# Fitting a helical minibinder to dUTP diphosphatase

The patch of dUTP diphosphatase covered by this binder is made of short strands and the loops beside them. It combines hydrophobic side chains, exposed backbone and acidic residues. A 94-residue minibinder lay across it, using its second and third helices.

Target sequence: MHLKLKPENESVKSLYENHNSYHEGDSGLDLFTTNDIVIPPKCLSFKIDLQLACEAFVDKSKQGNISYYLYPRSSMGAKTPLRLSNSVGIIDASYRGNLIGIVDNLSDEEYSIPVRTRLFQLCSPNLEPITFQIVNSLSETSRGSGGLGSTG

Starting binder: GKKDLENKKLKKAAKKLLMIMKQEAQRILDKAEKRLAKGDMSPDEIEKVKIKLRRILNKAYEIIRRMYRNGVSSKEITELLRIFSEFRNFIRSN

The two are predicted to dock like this:
């Protein structure tokens, strides 16, 4: 799967220009948090704006868009009280909005997340190797940059 | 619209309540810290202060969770939680 990544601003762009955890051909692309976050105890469906929009293609030929997944990283489940609220995020091929991670905090304590924390990853439908490029714009769709998880 | 205005009024009222609760917790903490600096607190007295601060903090968490369910942004929720961080830090450190 080949990804066009549209960061919202220069600070988000720099996170992916210096993506030290990515190796070409990896089956998952780790995503970064863009600010410091604190989540209340037992808070459900807490939205984390990743300030990154994406467009996915089968390969580098960029012939047609595909749908893809937003998964938790294994460390999120193993080392944090956070769980992905929807088990897996399905990102429609035409979606051009920012990617949103939605988590439950299962702890009785508040949970703090520093900027540049890797909680989520993008995967292709069949776990094919991922390549990416950083872009200033994505292709337009009839949907535009519509809201999270709800389409008419 | 009317719902947006009502939500803004509810948010403003909830923030005022949180600030009153913060002021109460701050008075408790300031008194405890002055006594600790003098070595004038037993372990049992420290535990009583921790219980009082925990009760306020848990009520604040309930209000903050309700604000989130009513559409207050994740960014504002993070900022509201930071108002109470000093009290949480006292509970954890003592």
């Amino acid at each position: 799967m080949h990804l066009k990544l549209k960061p919202e601003n220069e600070s988000v762009k720099s996170l992916y220009e210096n993506h030290n955890s990515y190796h070409e051909g990896d089956s998952g692309l780790d995503l970064f948090t863009t600010n410091d976050i604190v989540i209340p105890p037992k808070c459900l469906s807490f939205k984390i704006d990743l300030q990154l929009a994406c467009e996915a293609f089968v390969d580098k030929s960029k012939q047609g868009n595909i749908s893809y997944y937003l998964y938790p990283r294994s460390s999120m489940g193993a080392k944090t009280p956070l769980r992905l609220s929807n088990s897996v995020g399905i990102i429609d091929a035409s979606y051009r909005g920012n990617l949103i991670g939605i988590v439950d905090n299962l702890s009785d304590e508040e949970y703090s997340i520093p900027v540049r924390t890797r909680l989520f990853q993008l995967c292709s439908p069949n776990l094919e190797p991922i390549t990416f490029q950083i872009v200033n714009s994505l292709s337009e769709t009839s949907r535009g940059s519509g809201g999270l998880g709800s389409t008419g | 619209g009317k719902k947006d205005l009502e939500n803004k009024k509810l948010k403003k009222a909830a923030k005022k309540l949180l600030m009153i609760m913060k002021q109460e917790a701050q008075r408790i903490l300031d008194k405890a810290e002055k006594r600790l600096a003098k070595g004038d607190m037993s372990p049992d007295e420290i535990e009583k202060v921790k219980i009082k601060l925990r009760r306020i903090l848990n009520k604040a968490y309930e209000i903050i969770r309700r604000m989130y369910r009513n559409g207050v942004s994740s960014k504002e929720i993070t900022e509201l939680l930071r108002i109470f961080s000093e009290f949480r830090n006292f509970i954890r450190s003592n």

Each round made three replacements in the best design so far, called the parent. All structures and outcomes here were computed from models of the interface, and none was measured.

## Round 1: Glu47 to Gln, Glu62 to Ala, Arg88 to Ala

This variant was predicted to bind far less tightly than the parent, the starting design. On helix 3, binder Arg88 had formed a salt bridge with target Glu110, and alanine made no lasting contact. Binder positions 47 and 62, on helix 2, had none before or after, so the lost charge pair was the visible suspect, though not a proven cause.

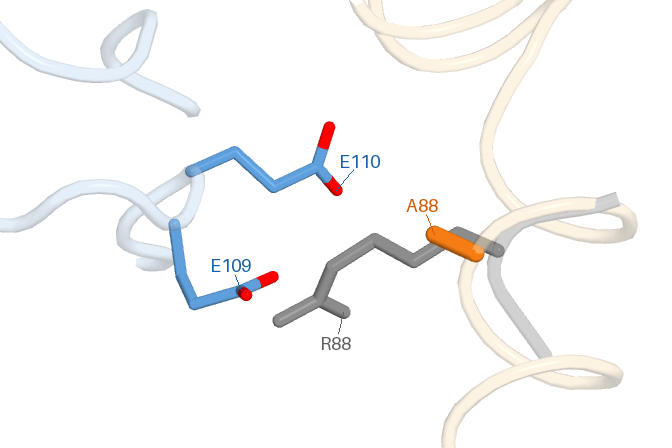
Arg88 to Ala near target Glu109 and Glu110, with the old side chain in gray, the new one in orange and target residues in blue. Here and below, any dashes link polar atoms that lie close in one sampled model; the text goes by what most predictions agree on, which may be fewer bonds.

## Round 2: Tyr61 to Val, Ile64 to Val, Leu81 to Lys

The mutant was expected to bind much less avidly than the parent, and no reliable placement emerged. Binder Tyr61, on helix 2, had rested on target Pro41 and hydrogen-bonded to target Glu110, while binder Ile64 grazed target Pro40. On helix 3, binder Leu81 had covered target Val38, Ile39 and Pro40. Shorter side chains and a charge on that hydrophobic strip could each have hurt.

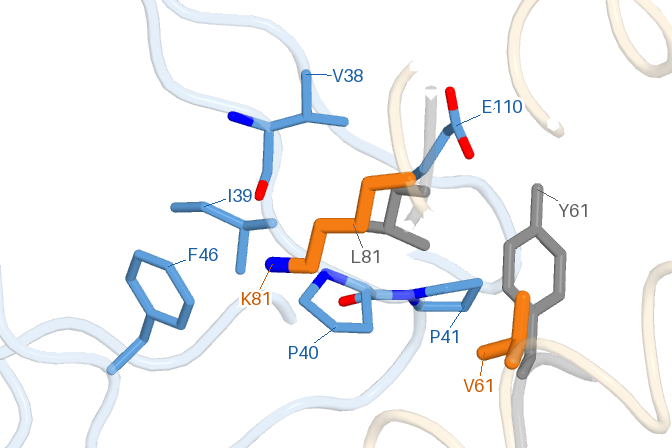
Leu81 to Lys and Tyr61 to Val, overlaid on the parent's pose near target Val38, Pro40, Pro41 and Glu110.

## Round 3: Glu33 to Gln, Leu81 to Thr, Arg82 to Ala

The predicted affinity conferred by these replacements exceeded the parent's. Binder Thr81 kept target Val38 and Pro40 but exchanged target Ile39 for Glu110. Small and partly polar, threonine may suit this border between hydrophobic and acidic surface. Binder Arg82 had brushed target Asp36 and Val38, and alanine brushed only the valine. Binder position 33, on helix 1, stayed out of contact.

Binder Ile64 now settled on target Pro40, and binder Ser85 hydrogen-bonded to target Glu110, which lost its salt bridge to binder Arg88. This design became the parent.

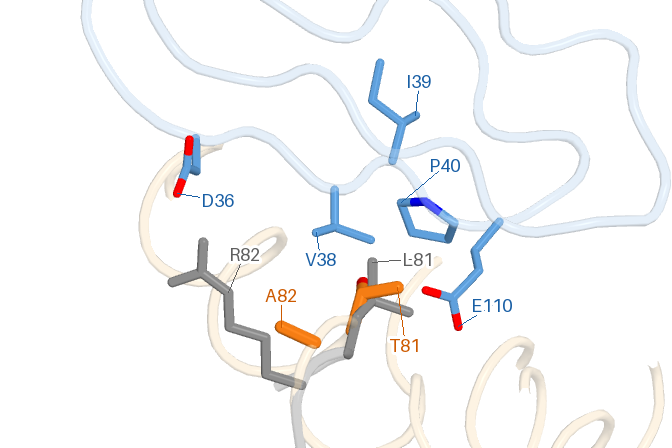
Leu81 to Thr and Arg82 to Ala beside target Asp36, Val38, Ile39, Pro40 and Glu110.

## Round 4: Lys3 to Ala, Tyr68 to His, Ser85 to Lys

Swapping these in left a much weaker predicted binder than the parent. Binder Tyr68, on helix 2, had lain against target Cys43, Ser45 and Phe46, hydrogen-bonding to the backbone of target Ser45 and Lys47. The shorter histidine touched only the cysteine and phenylalanine. Binder Lys85 leaned on target Glu110 without serine's hydrogen bond, and binder position 3 made no steady contact.

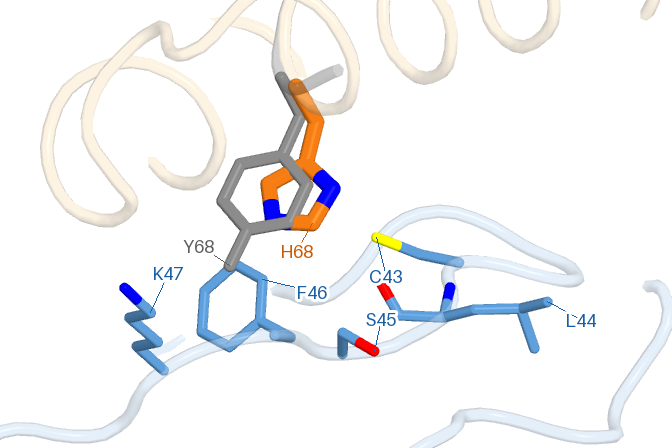
Tyr68 to His against target Cys43 through Lys47.

## Round 5: Arg54 to Asn, Ile77 to Leu, Ser85 to Glu

With these introduced, the prediction was far looser binding than the parent's, with no dependable pose. Binder Arg54, on helix 2, had paired with target Glu109, and binder Ile77, on helix 3, had sat on target Pro40 and Phe46. Asparagine removed a charge and leucine changed the branching, while glutamate at binder position 85 may have repelled target Glu110.

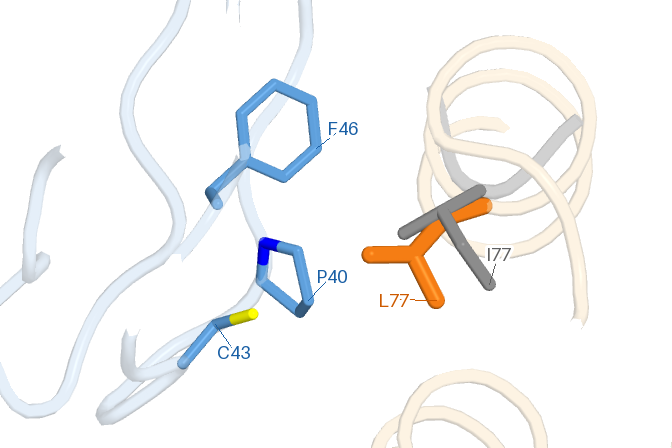
Ile77 to Leu near target Pro40, Cys43 and Phe46.

## Round 6: Tyr68 to His, Ser74 to Asn, Arg88 to Ala

With this trio in place, modelled binding fell far below the parent's. Binder His68 again lacked tyrosine's backbone hydrogen bonds. On helix 3, binder Asn74 preserved serine's contacts with target Phe46 and the backbone of target Lys47. Target Glu109 lost its salt bridges to binder Arg88 and Arg54, while binder Ala88 only skimmed target Glu110 and binder Tyr61 stopped packing against it. Histidine's presence in both this round and round 4 suggested that tyrosine's reach mattered.

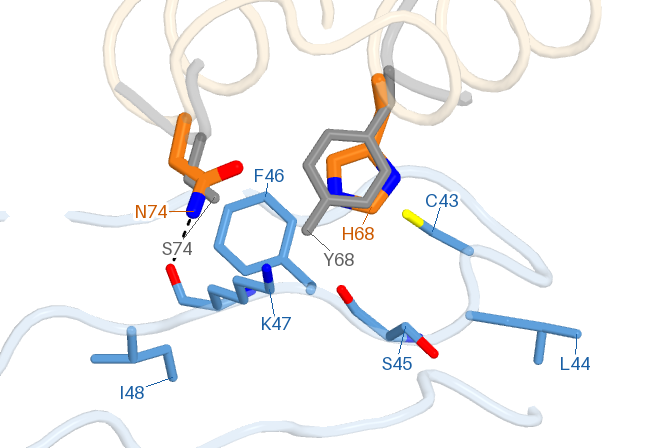
Tyr68 to His and Ser74 to Asn along target Cys43 through Ile48.

## Round 7: Ile64 to Tyr, Phe84 to Leu, Arg88 to Gly

This variant was predicted to bind far less tightly than the parent and found no convincing placement. Tyrosine may have been too bulky where binder Ile64 met target Pro40. Binder Phe84, on helix 3, had only grazed target Glu110. Glycine at binder position 88 could not pair with target Glu109 and may have loosened the helix.

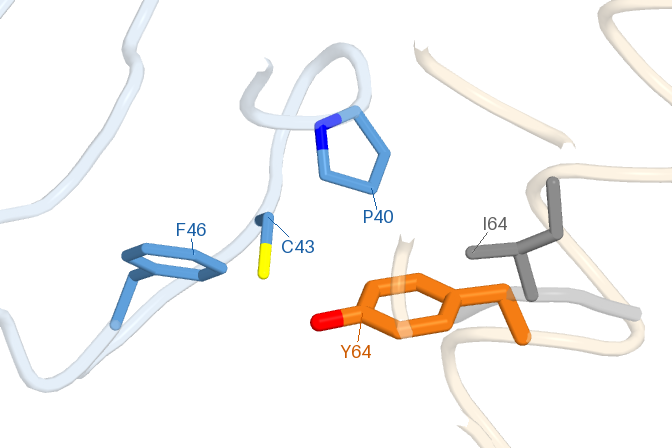
Ile64 to Tyr, overlaid on the parent's pose near target Pro40, Cys43 and Phe46.

## Round 8: Ala14 to Gly, Lys52 to Arg, Thr81 to Leu

The mutant was expected to bind much less avidly than the parent. Binder Leu81 regained target Ile39, and binder Arg88 switched from target Glu109 back to Glu110. Binder Ile64 no longer packed on target Pro40, and binder Ser85 lost its hydrogen bond. This reversal pointed to threonine as a source of round 3's gain. Binder positions 14 and 52 made no steady contact, although glycine could also have destabilized helix 1.

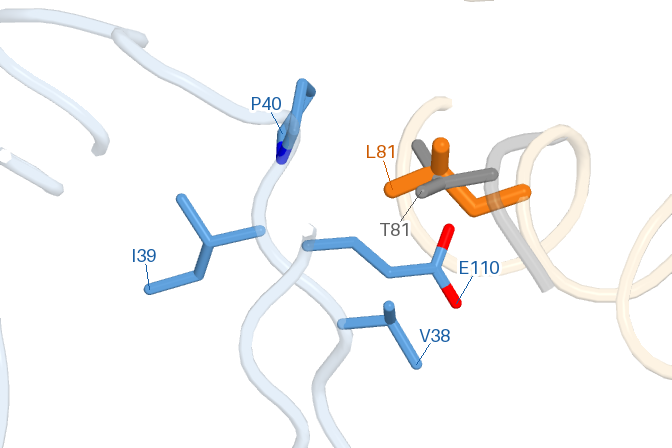
Thr81 to Leu beside target Val38, Ile39, Pro40 and Glu110.

## Round 9: Ile51 to Thr, Glu62 to Ala, Arg88 to Ala

The predicted affinity conferred by this set roughly equalled that of the parent, which was retained. Binder Ala88 still rested on target Glu110, but target Glu109 lost its salt bridges to binder positions 88 and 54. Binder positions 51 and 62 stayed out of contact. Arginine at 88 thus looked dispensable here, unlike in round 1, perhaps because binder Thr81 and Ser85 now engaged target Glu110.

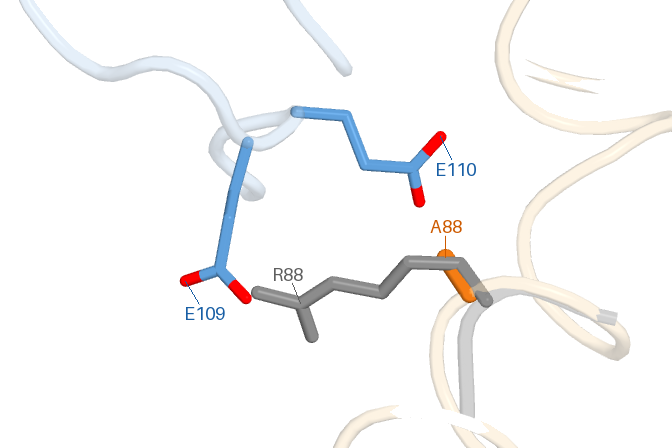
Arg88 to Ala near target Glu109 and Glu110.

## Round 10: Ile77 to Val, Ala82 to Ser, Ser85 to Asn

Swapping in these helix 3 residues gave a far weaker predicted binder than the parent. Binder Val77 and Ser82 kept their predecessors' contacts, but binder Asn85 lost the hydrogen bond to target Glu110, merely brushing it and target Val38 and Ser112. Binder Tyr61 and Ile64 also stopped packing on target Glu110 and Pro40, respectively. A regained salt bridge from binder Arg88 to target Glu110 evidently did not compensate.

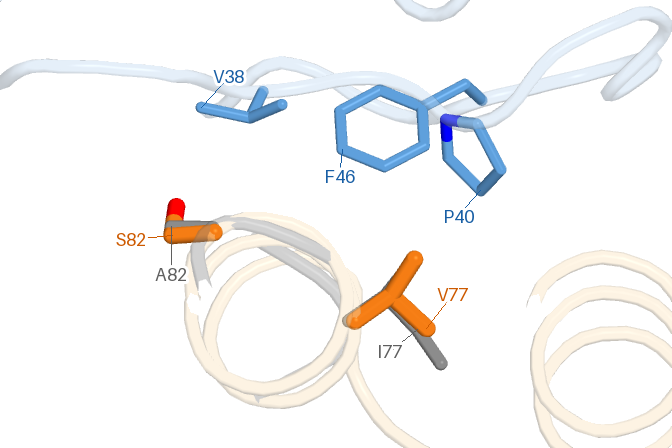
Ile77 to Val and Ala82 to Ser near target Val38, Pro40 and Phe46.

## Round 11: Glu45 to Gln, Thr78 to Ser, Arg88 to Ala

Introducing these gave tighter predicted binding than the parent's. On helix 3, binder Ser78 gave up threonine's packing on target Ile37 and Val38 but kept the hydrogen bond to that valine's backbone. Binder Ala82 now packed on the valine, perhaps because losing a methyl group let the helix sit closer. Binder Ala88 stayed on target Glu110 without arginine's salt bridge to target Glu109, and binder position 45 remained out of contact. No replacement could be credited alone, and all were carried into the new parent.

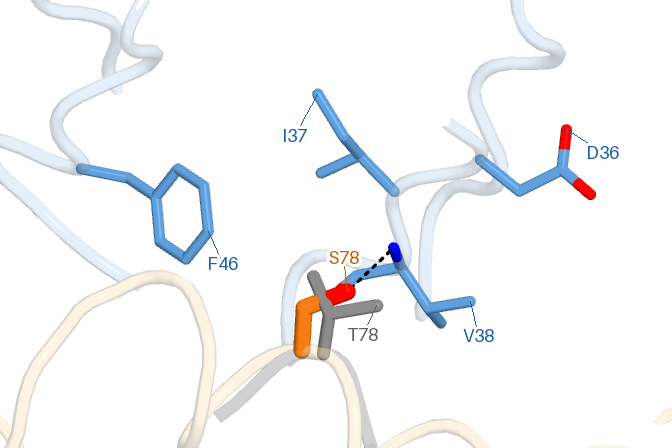
Thr78 to Ser near target Asp36, Ile37, Val38 and Phe46.

## Round 12: Tyr61 to Phe, Ala82 to Met, Ala88 to Met

With these in place, computed binding dropped far below the parent's. Binder Phe61 kept target Pro41 but, lacking a hydroxyl, lost target Glu110. Binder Ser85 also lost its hydrogen bond to that glutamate. Binder Met82 stayed on target Val38, Met88 extended to target Glu109, and binder Arg92 gained a salt bridge to target Glu110. The additions apparently could not replace the hydroxyl bonds.

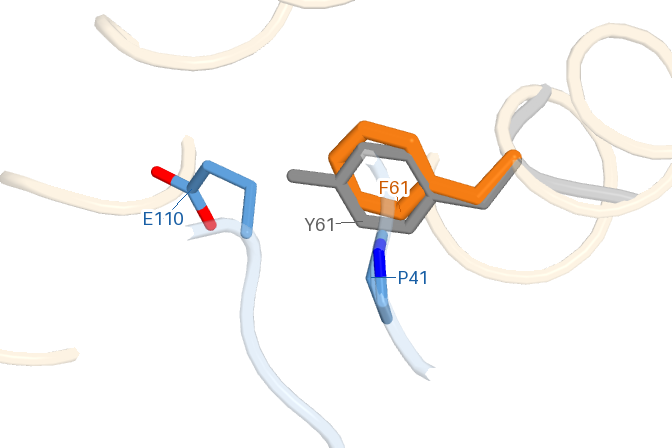
Tyr61 to Phe beside target Pro41 and Glu110.

## Round 13: Tyr61 to Glu, Ile64 to Ala, Ser85 to Gly

This variant was predicted to bind far less tightly than the parent, and its position was uncertain. The replacements removed the binder hydroxyls that had bonded to target Glu110, potentially put a like charge beside it, and shortened the side chain covering target Pro40. Any of these could have contributed.

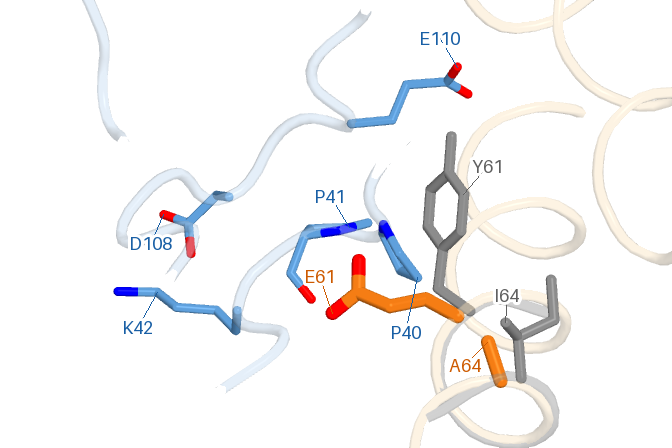
Tyr61 to Glu and Ile64 to Ala, overlaid on the parent's pose near target Pro40, Pro41 and Glu110.

## Round 14: Ala82 to Arg, Phe84 to Trp, Ala88 to Glu

The mutant was expected to bind less avidly than the parent. Binder Arg82 kept target Val38 and added a hydrogen bond to the backbone of target Asp36, while binder Trp84, like phenylalanine, just grazed target Glu110. Binder Glu88 still touched that residue but brought negative charge close to target Glu109, and repulsion may have outweighed the new bond.

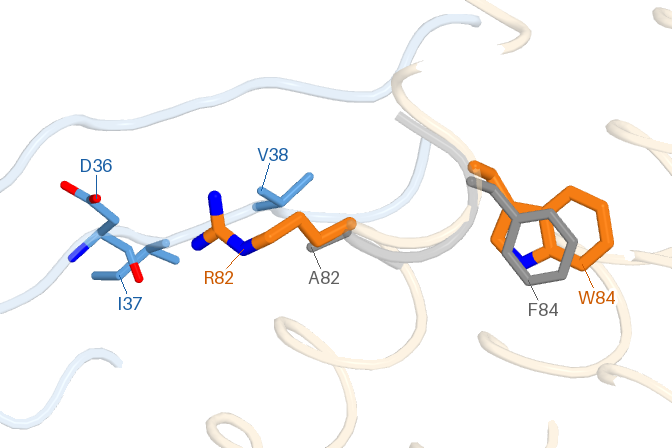
Ala82 to Arg and Phe84 to Trp near target Asp36, Ile37 and Val38.

## Round 15: Arg65 to Leu, Ser74 to Thr, Thr81 to Asn

The predicted affinity conferred by this set trailed the parent's badly, with no trustworthy pose. Leucine could not supply the hydrogen bond from binder Arg65, on helix 2, to the backbone of target Pro41. Binder Thr74 added bulk near target Phe46, and binder Asn81 lacked threonine's methyl group for target Val38 and Pro40. Their effects could not be separated.

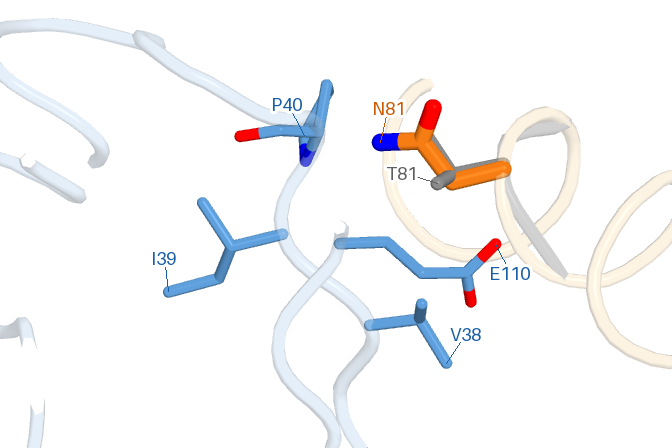
Thr81 to Asn, overlaid on the parent's pose near target Val38, Ile39, Pro40 and Glu110.

## Round 16: Gln33 to Glu, Thr81 to Val, Ser85 to Lys

Swapping these in left a much weaker predicted binder than the parent, without a settled placement. Binder position 33 had made no steady contact. Valine kept threonine's shape at binder position 81, but both it and Lys85 removed a hydroxyl near target Glu110. As in round 4, a complementary charge seemed a poor substitute for the compact serine.

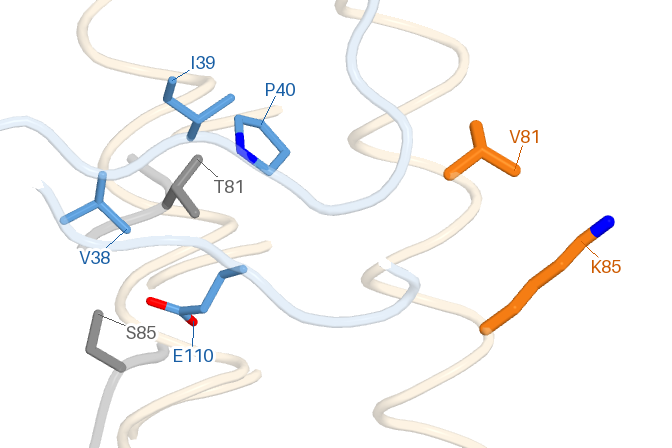
Thr81 to Val and Ser85 to Lys, overlaid on the parent's pose near target Val38, Ile39, Pro40 and Glu110.

## Round 17: Tyr68 to Asp, Ser74 to Tyr, Ala82 to Arg

With these introduced, the models indicated far looser binding than the parent's and no reliable pose. Binder Asp68 lacked the ring that had covered target Cys43 and Phe46, and binder Tyr74 may have crowded serine's place by the backbone of target Lys47. Binder Arg82 had been compatible with a pose in round 14, making the other replacements likelier causes.

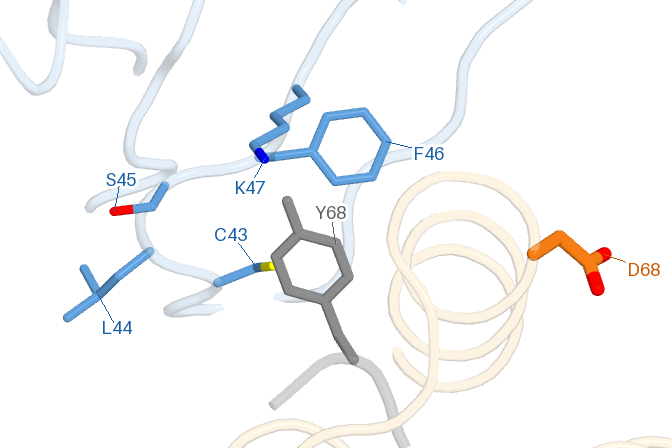
Tyr68 to Asp, overlaid on the parent's pose against target Cys43 through Lys47.

## What this target wants from a binder

The best design came from round 11. It carried Glu33 to Gln, Glu45 to Gln, Thr78 to Ser, Leu81 to Thr, Arg82 to Ala and Arg88 to Ala. Its interface was modelled with confidence, and it was predicted to bind far better than the start.

Final binder: GKKDLENKKLKKAAKKLLMIMKQEAQRILDKAQKRLAKGDMSPDQIEKVKIKLRRILNKAYEIIRRMYRNGVSSKEISELTAIFSEFANFIRSN

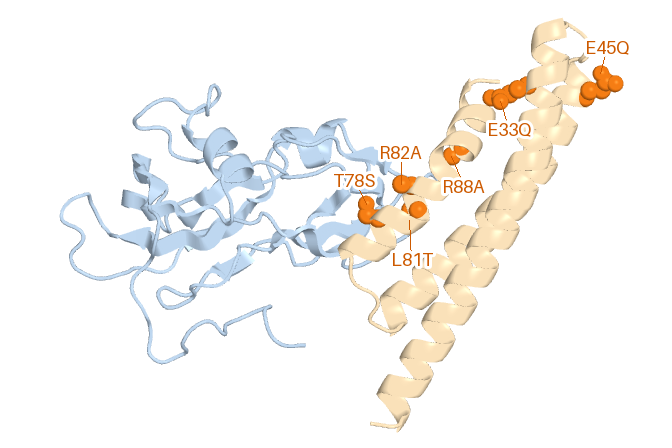
The final complex, with the target in pale blue, the binder in pale orange and side chains differing from the start as orange spheres.

Because replacements came in groups, preferences at single positions remain inferences. On helix 2, the predictions favored tyrosines that both pack and hydrogen-bond: binder Tyr61 for target Pro41 and Glu110, and binder Tyr68 for the target loop and strand from Cys43 to Lys47. They favored binder Ile64 and Ile77 over target Pro40, with the latter also covering target Phe46, and binder Arg65 at the backbone of target Pro41.

On helix 3, the predictions favored small side chains. Binder Ser74 and Ser78 bonded to the target backbone, Thr81 spanned hydrophobic and acidic surface, Ser85 bonded to target Glu110, and alanines sufficed at binder positions 82 and 88. The models argued against removing the hydroxyls that bond to target Glu110, shortening binder Tyr68, enlarging binder positions 81 and 85, or placing acidic side chains near target Glu109 and Glu110. Overall, they favored close packing and short hydrogen bonds over extra bulk or salt bridges.